Mutations in a nanobody against a Paraburkholderia winged helix-turn-helix domain-containing protein

The target is a winged helix-turn-helix domain-containing protein from Paraburkholderia.

Target sequence: MRATRTQLAGYDSMTGAKRCTQKQMILNLFYSPHMTLTRQEIADRTNLRLSSVCGRVRELIDGEALKVRGTQKCAATGVHNETLGLPAEVAA

Starting nanobody, numbered sequentially along its chain: QLQLVESGGGLVQAGGSMRLSCAASGTSDITSMGWHRQAPGKQRELVAKIFDGGTYYDDSVKGRFTISRDNTKNTVYLQMNSLKVEDTAVYYCAAIDTDSLFRLYWGQGTQVTVSS

All structures and binding outcomes here are computed predictions rather than measurements.

(1) Following Y56P in CDR2 and I96L in CDR3, predicted binding to the target is reduced. Neither this candidate nor the starting nanobody is placed reliably on the target, so contacts cannot explain the difference. The start remains the reference, the best design so far and the basis for the next candidate.

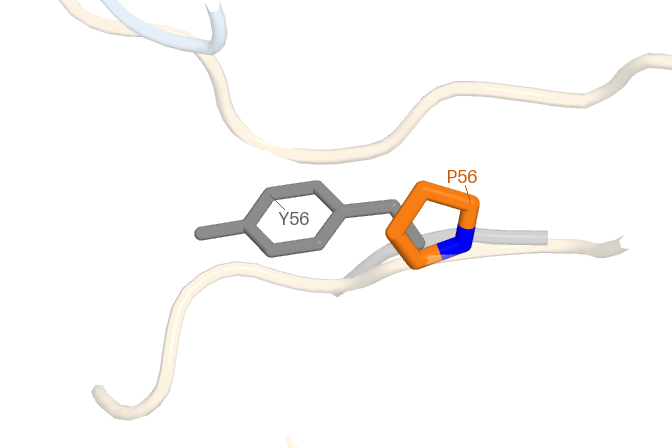
Y56P is shown with the old binder laid onto the new pose, the old side chain gray and the new orange; target residues, blue in other close-ups, are too distant to draw. Dashes in these pictures mark polar contacts in a single prediction; the description keeps to bonds found in a majority of the models.

(2) Bearing the L104R mutation in CDR3, the binder is predicted to bind less strongly. A charged side chain replaces a hydrophobic one, but the binding mode stays uncertain and offers no explanation. The mutation is dropped.

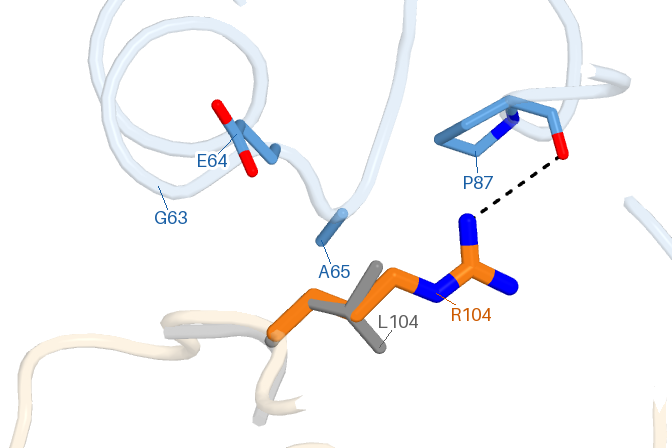
L104R is shown with target Gly63, Glu64, Ala65 and Pro87.

(3) The F51W and L101N changes seem to help greatly in the prediction, and the binder now adopts a defined pose. Trp51 in CDR2 rests against target Tyr31, while Asn101 in CDR3 hydrogen-bonds to target Lys23. The broader ring may cover the tyrosine better, and the amide offers lysine an acceptor that leucine lacks, but their contributions cannot be separated. This candidate becomes the reference.

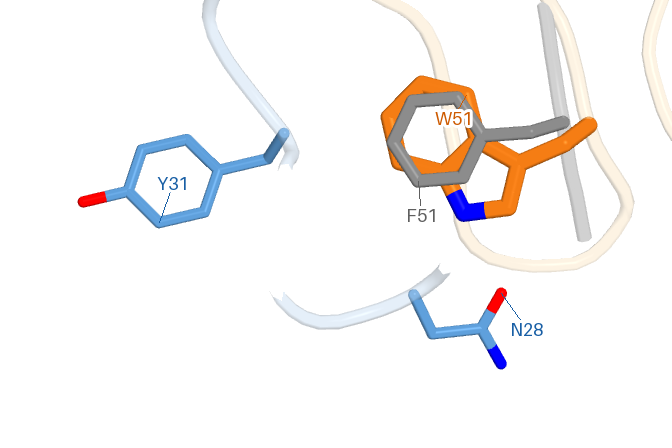
F51W is shown with target Asn28 and Tyr31.

(4) Following T98H in CDR3, predicted binding is sharply reduced. Thr98 only grazes Gln24 on a target helix, yet histidine leaves the binder without a reliable pose. Its ring may fit poorly in this part of the loop, and Thr98 stays.

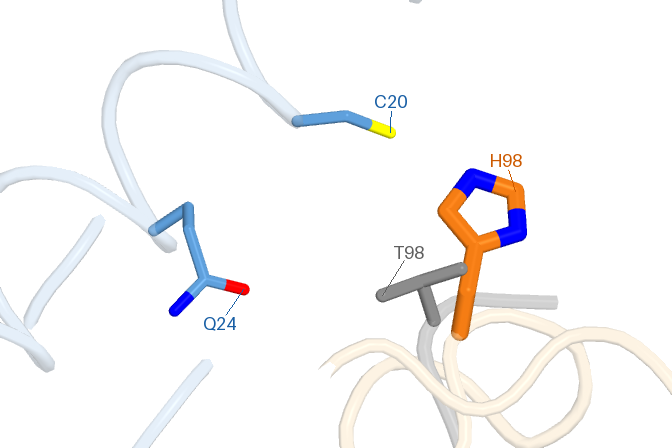
T98H is shown with target Cys20 and Gln24.

(5) Bearing T98N, the binder is expected to bind far less strongly, and its placement again becomes uncertain. The light contact with target Gln24 hardly explains two such losses. The branched side chain of Thr98, which is retained, may instead help shape CDR3.

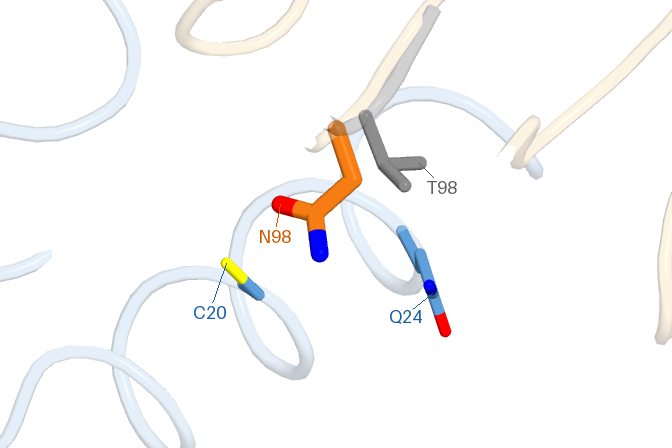
T98N is shown with target Cys20 and Gln24.

(6) The L104R change, now alongside Trp51 and Asn101, seems to hurt predicted binding. Like leucine, arginine makes a main-chain hydrogen bond with target Gly63 and lies against target Glu64 and Pro87. It adds a hydrogen bond to the Glu64 backbone, but binder framework residue Gln43 loses contact with target Glu89. That loss may outweigh the gain, and the reference stands.

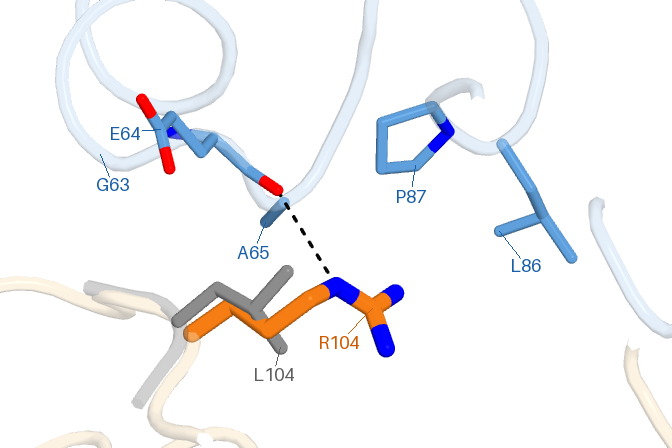
L104R is shown with target Gly63, Glu64, Ala65, Leu86 and Pro87.

(7) Following S28I in CDR1 together with L104R, modelled binding is greatly reduced. Ser28 has no persistent target contact in the reference, and the candidate has no dependable pose, so the cause is unclear. The drop exceeds that of L104R alone, suggesting an added cost from isoleucine. Neither mutation is kept.

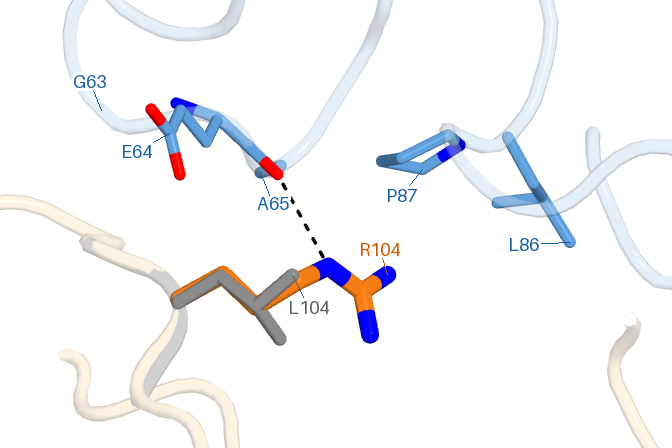
L104R is shown near target Gly63, Glu64, Ala65, Leu86 and Pro87.

(8) Bearing W51Y and R103S, the binder is predicted to bind much less strongly and loses its defined placement. In the reference, Trp51 meets target Tyr31, while Arg103 in CDR3 brushes target Asp62 and Gly63. The smaller ring, the lost charge or both could be responsible, and both mutations are discarded.

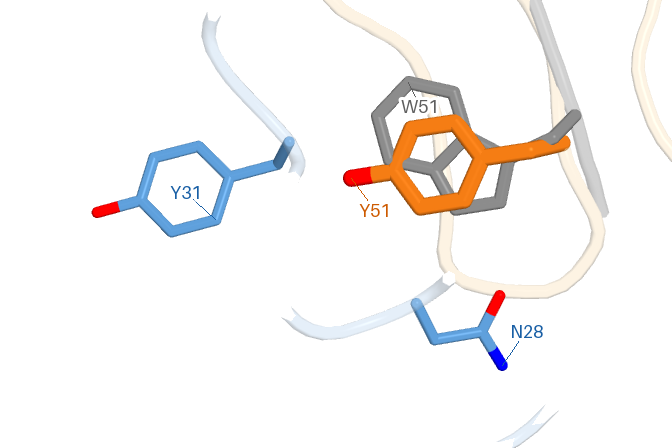
W51Y is shown with target Asn28 and Tyr31.

(9) The Y56W and F102D changes seem to hurt badly in the prediction, leaving no reliable pose. In the reference, Tyr56 lies against target loop residues Ser32 and Pro33, and Phe102 in CDR3 nestles among target helix residues Cys20, Lys23, Gln24, Leu27 and Leu60. Burying aspartate beside those leucines is probably costly, although this pair does not isolate that effect. The reference is unchanged.

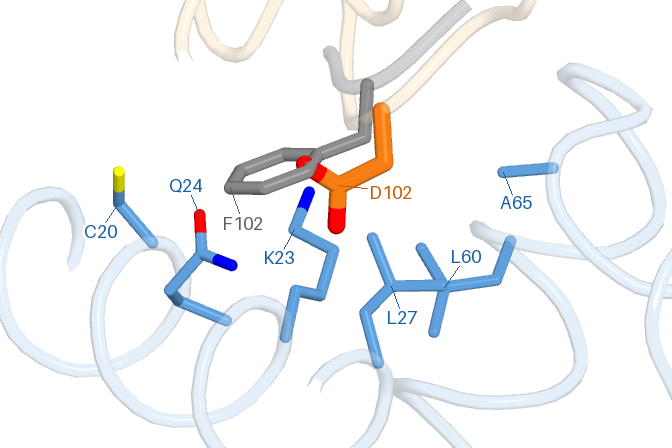
F102D is laid onto the earlier design's pose, with target Cys20, Lys23, Gln24, Leu27, Leu60 and Ala65.

(10) Following F102N alone, predicted binding is greatly reduced and the pose becomes uncertain. Asparagine is neutral, so a charge is not needed to disrupt this site. The target pocket lined by Leu27 and Leu60 appears to need the nonpolar surface of Phe102, which stays.

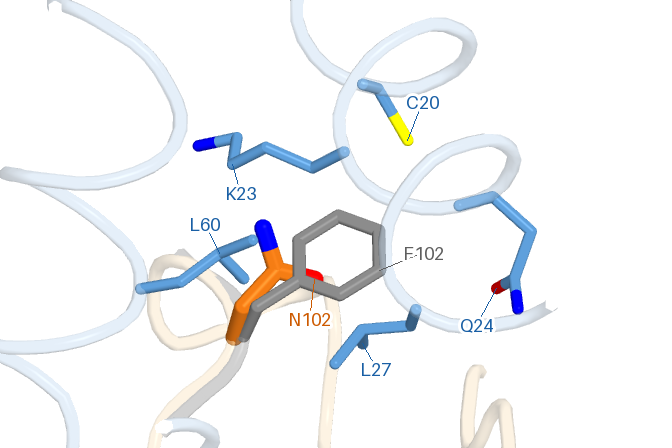
F102N is laid onto the earlier design's pose, with target Cys20, Lys23, Gln24, Leu27 and Leu60.

(11) Bearing F102L, the binder is expected to bind far less strongly, again without a settled pose. Leucine preserves hydrophobicity but is smaller and lacks a flat ring. The pocket therefore seems to select for size and shape as well, and Phe102 is retained.

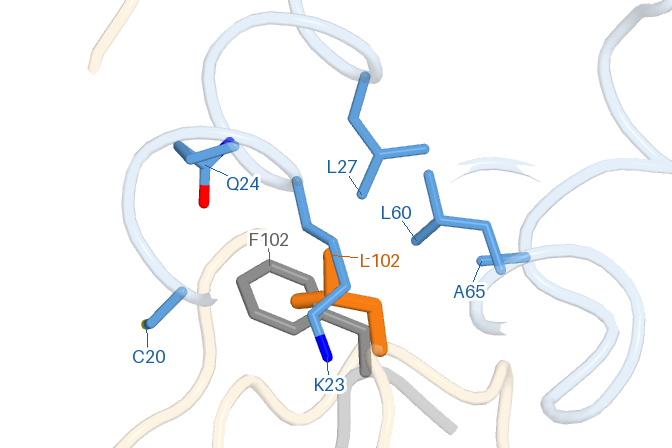
F102L is laid onto the earlier design's pose, with target Cys20, Lys23, Gln24, Leu27, Leu60 and Ala65.

(12) The S32E change in the binder's CDR1 seems to help predicted binding. Neither serine nor glutamate contacts the target consistently, but Lys49 in CDR2 now leans against target Tyr31. The benefit may be indirect, arising from a shift in nearby binder side chains. This candidate becomes the reference.

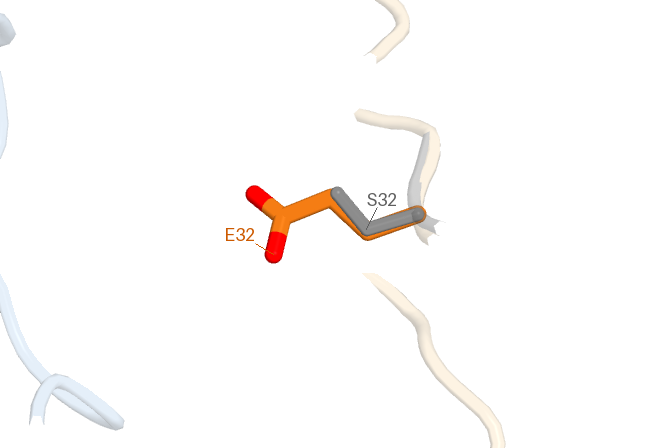
S32E is shown, with no target residue near enough to draw.

(13) Following Y56F, computed binding is sharply reduced. Phenylalanine still meets target Ser32 and Pro33, but binder Ile96 loses its contact with target Ala65. The missing hydroxyl may matter for how the whole binder sits, since the local contacts do not explain the loss. Tyr56 is kept.

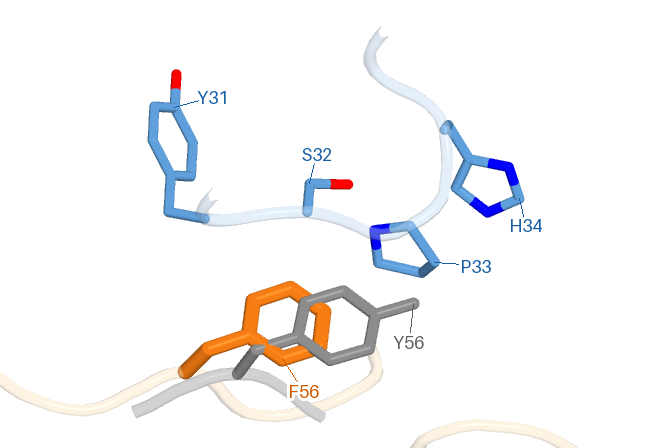
Y56F is shown with target Tyr31, Ser32, Pro33 and His34.

(14) Bearing L104R in addition to Glu32, the binder is predicted to bind more strongly. Arg104 preserves leucine's main-chain bond to target Gly63 and its packing against target Glu64 and Pro87. It also contacts target Ala65 and hydrogen-bonds to the backbones of Glu64 and Ala65, a role suited to its long, donor-rich side chain. Candidate 6, which lacks only Glu32, misses the Ala65 contacts and gives up a framework contact, so arginine's value appears to depend on its background. This candidate becomes the reference.

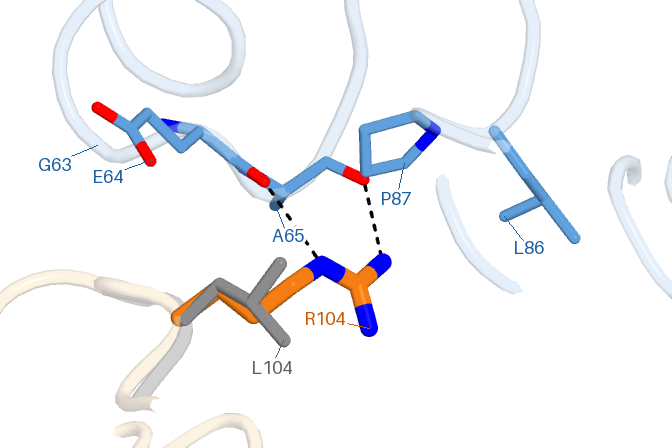
L104R is shown beside target Gly63, Glu64, Ala65, Leu86 and Pro87.

(15) The Y56N change seems to hurt predicted binding severely. Asn56 touches target Tyr31 in place of Ser32 and Pro33. A short amide probably cannot replace the broad face that an aromatic ring presents to proline, and the mutation is dropped.

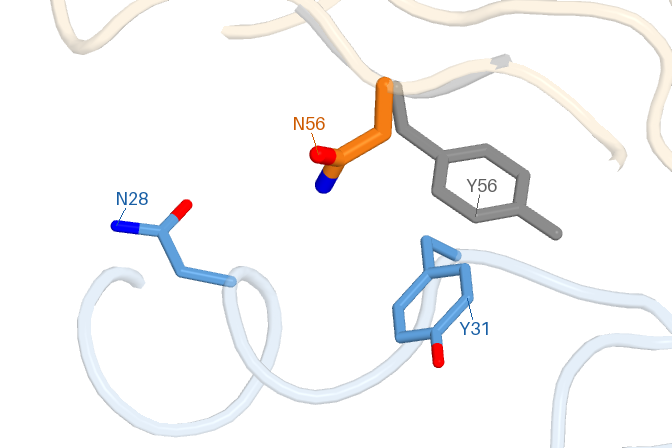
Y56N is shown with the old binder laid onto the new pose, beside target Asn28 and Tyr31.

(16) Following N101Y, modelled binding is greatly reduced. The hydrogen bond from Asn101 to target Lys23 gives way to a glancing contact. Tyrosine can also accept a hydrogen bond, but its hydroxyl probably lies too far out, and Asn101 stays.

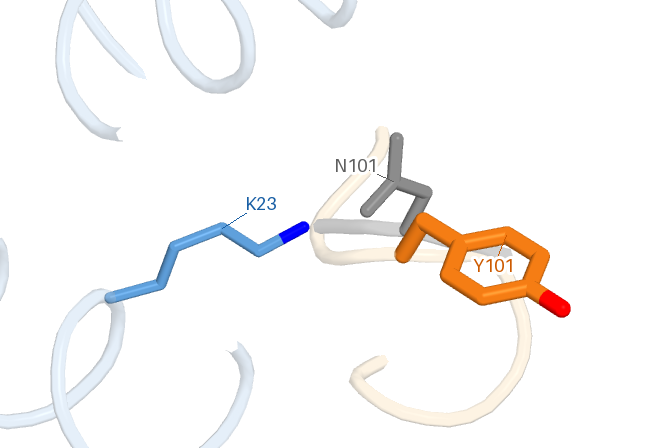
N101Y is shown with target Lys23.

(17) Bearing Y56W and R103N, the binder is expected to bind much less strongly. Trp56 keeps the contacts with target Ser32 and Pro33, and Asn103 rests on target Gly63 as Arg103 does. These contacts do not account for the drop, and neither mutation is carried forward.

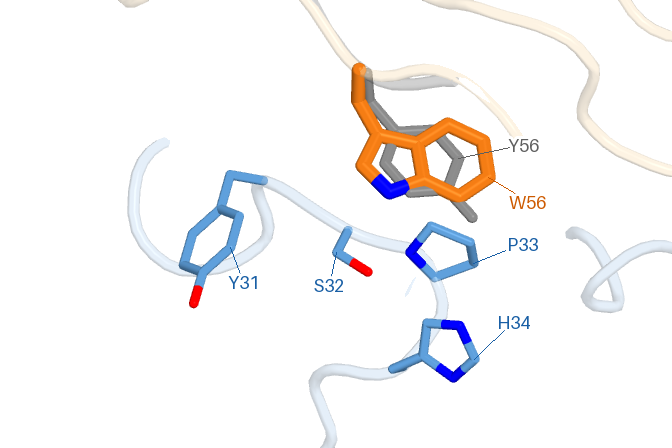
Y56W is shown with target Tyr31, Ser32, Pro33 and His34.

(18) The N101W change seems to hurt greatly in the prediction. Tryptophan only skims target Lys23, and the hydrogen bond disappears. As with tyrosine, a bulky ring appears to be a poor substitute for a compact acceptor, so the reference stands.

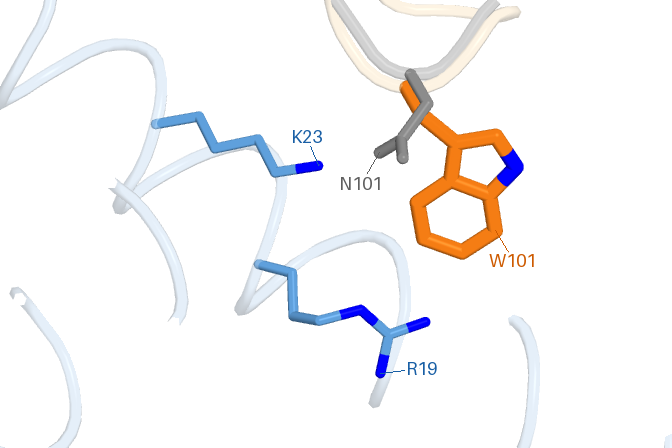
N101W is shown with target Arg19 and Lys23.

(19) Following Y56W alone, predicted binding is essentially unaltered, and the reference keeps Tyr56. Both rings lie against target Ser32 and Pro33, and both carry a polar group that phenylalanine lacks, which may explain the tolerance. The loss in candidate 17 thus points to R103N, alone or in combination with Trp56.

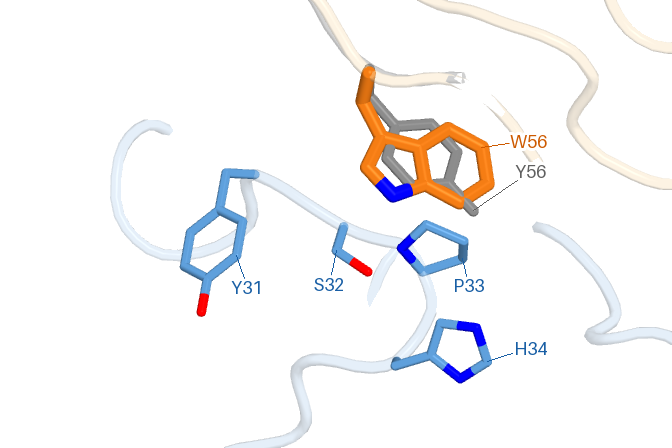
Y56W is shown beside target Tyr31, Ser32, Pro33 and His34.

The best design overall is candidate 14, carrying S32E, F51W, L101N and L104R. Its predicted binding is far better than that of the start, and its interface is modelled with moderate confidence.

Final sequence: QLQLVESGGGLVQAGGSMRLSCAASGTSDITEMGWHRQAPGKQRELVAKIWDGGTYYDDSVKGRFTISRDNTKNTVYLQMNSLKVEDTAVYYCAAIDTDSNFRRYWGQGTQVTVSS

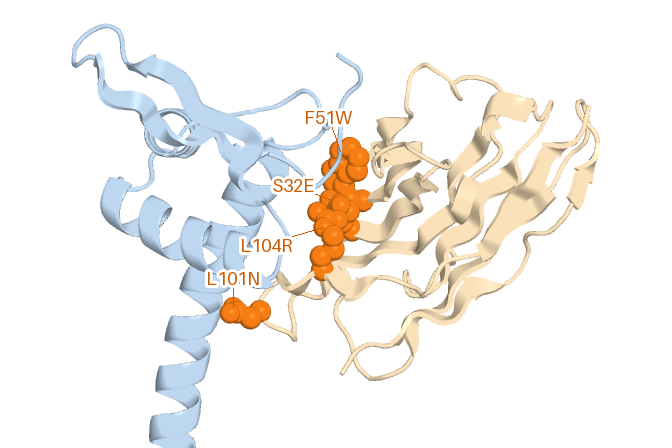
The whole final complex is shown with the target pale blue, the binder pale orange and the side chains that differ from the start as orange spheres.

Against this target, the predictions favor a CDR3 that places a phenylalanine ring at position 102 in the helical pocket around target Leu27 and Leu60, and a compact hydrogen-bond acceptor at 101 beside target Lys23. Arginine at 104 suits the backbone of target Glu64 and Ala65, but is favored only in the background containing binder Glu32. In CDR2, they favor an aromatic ring with a polar group, tyrosine or tryptophan, at 56 against target Ser32 and Pro33. Binder Trp51 and Lys49 cover target Tyr31, although neither is tested alone. Binder Thr31, Ile96 and framework residues Gln43, Arg44 and Leu46 complete the modelled interface.

The predictions disfavor smaller or polar side chains at binder position 102, bulky rings at 101, and phenylalanine or asparagine at 56. They also favor keeping Thr98 and probably Arg103, even though both make only limited contact with the target.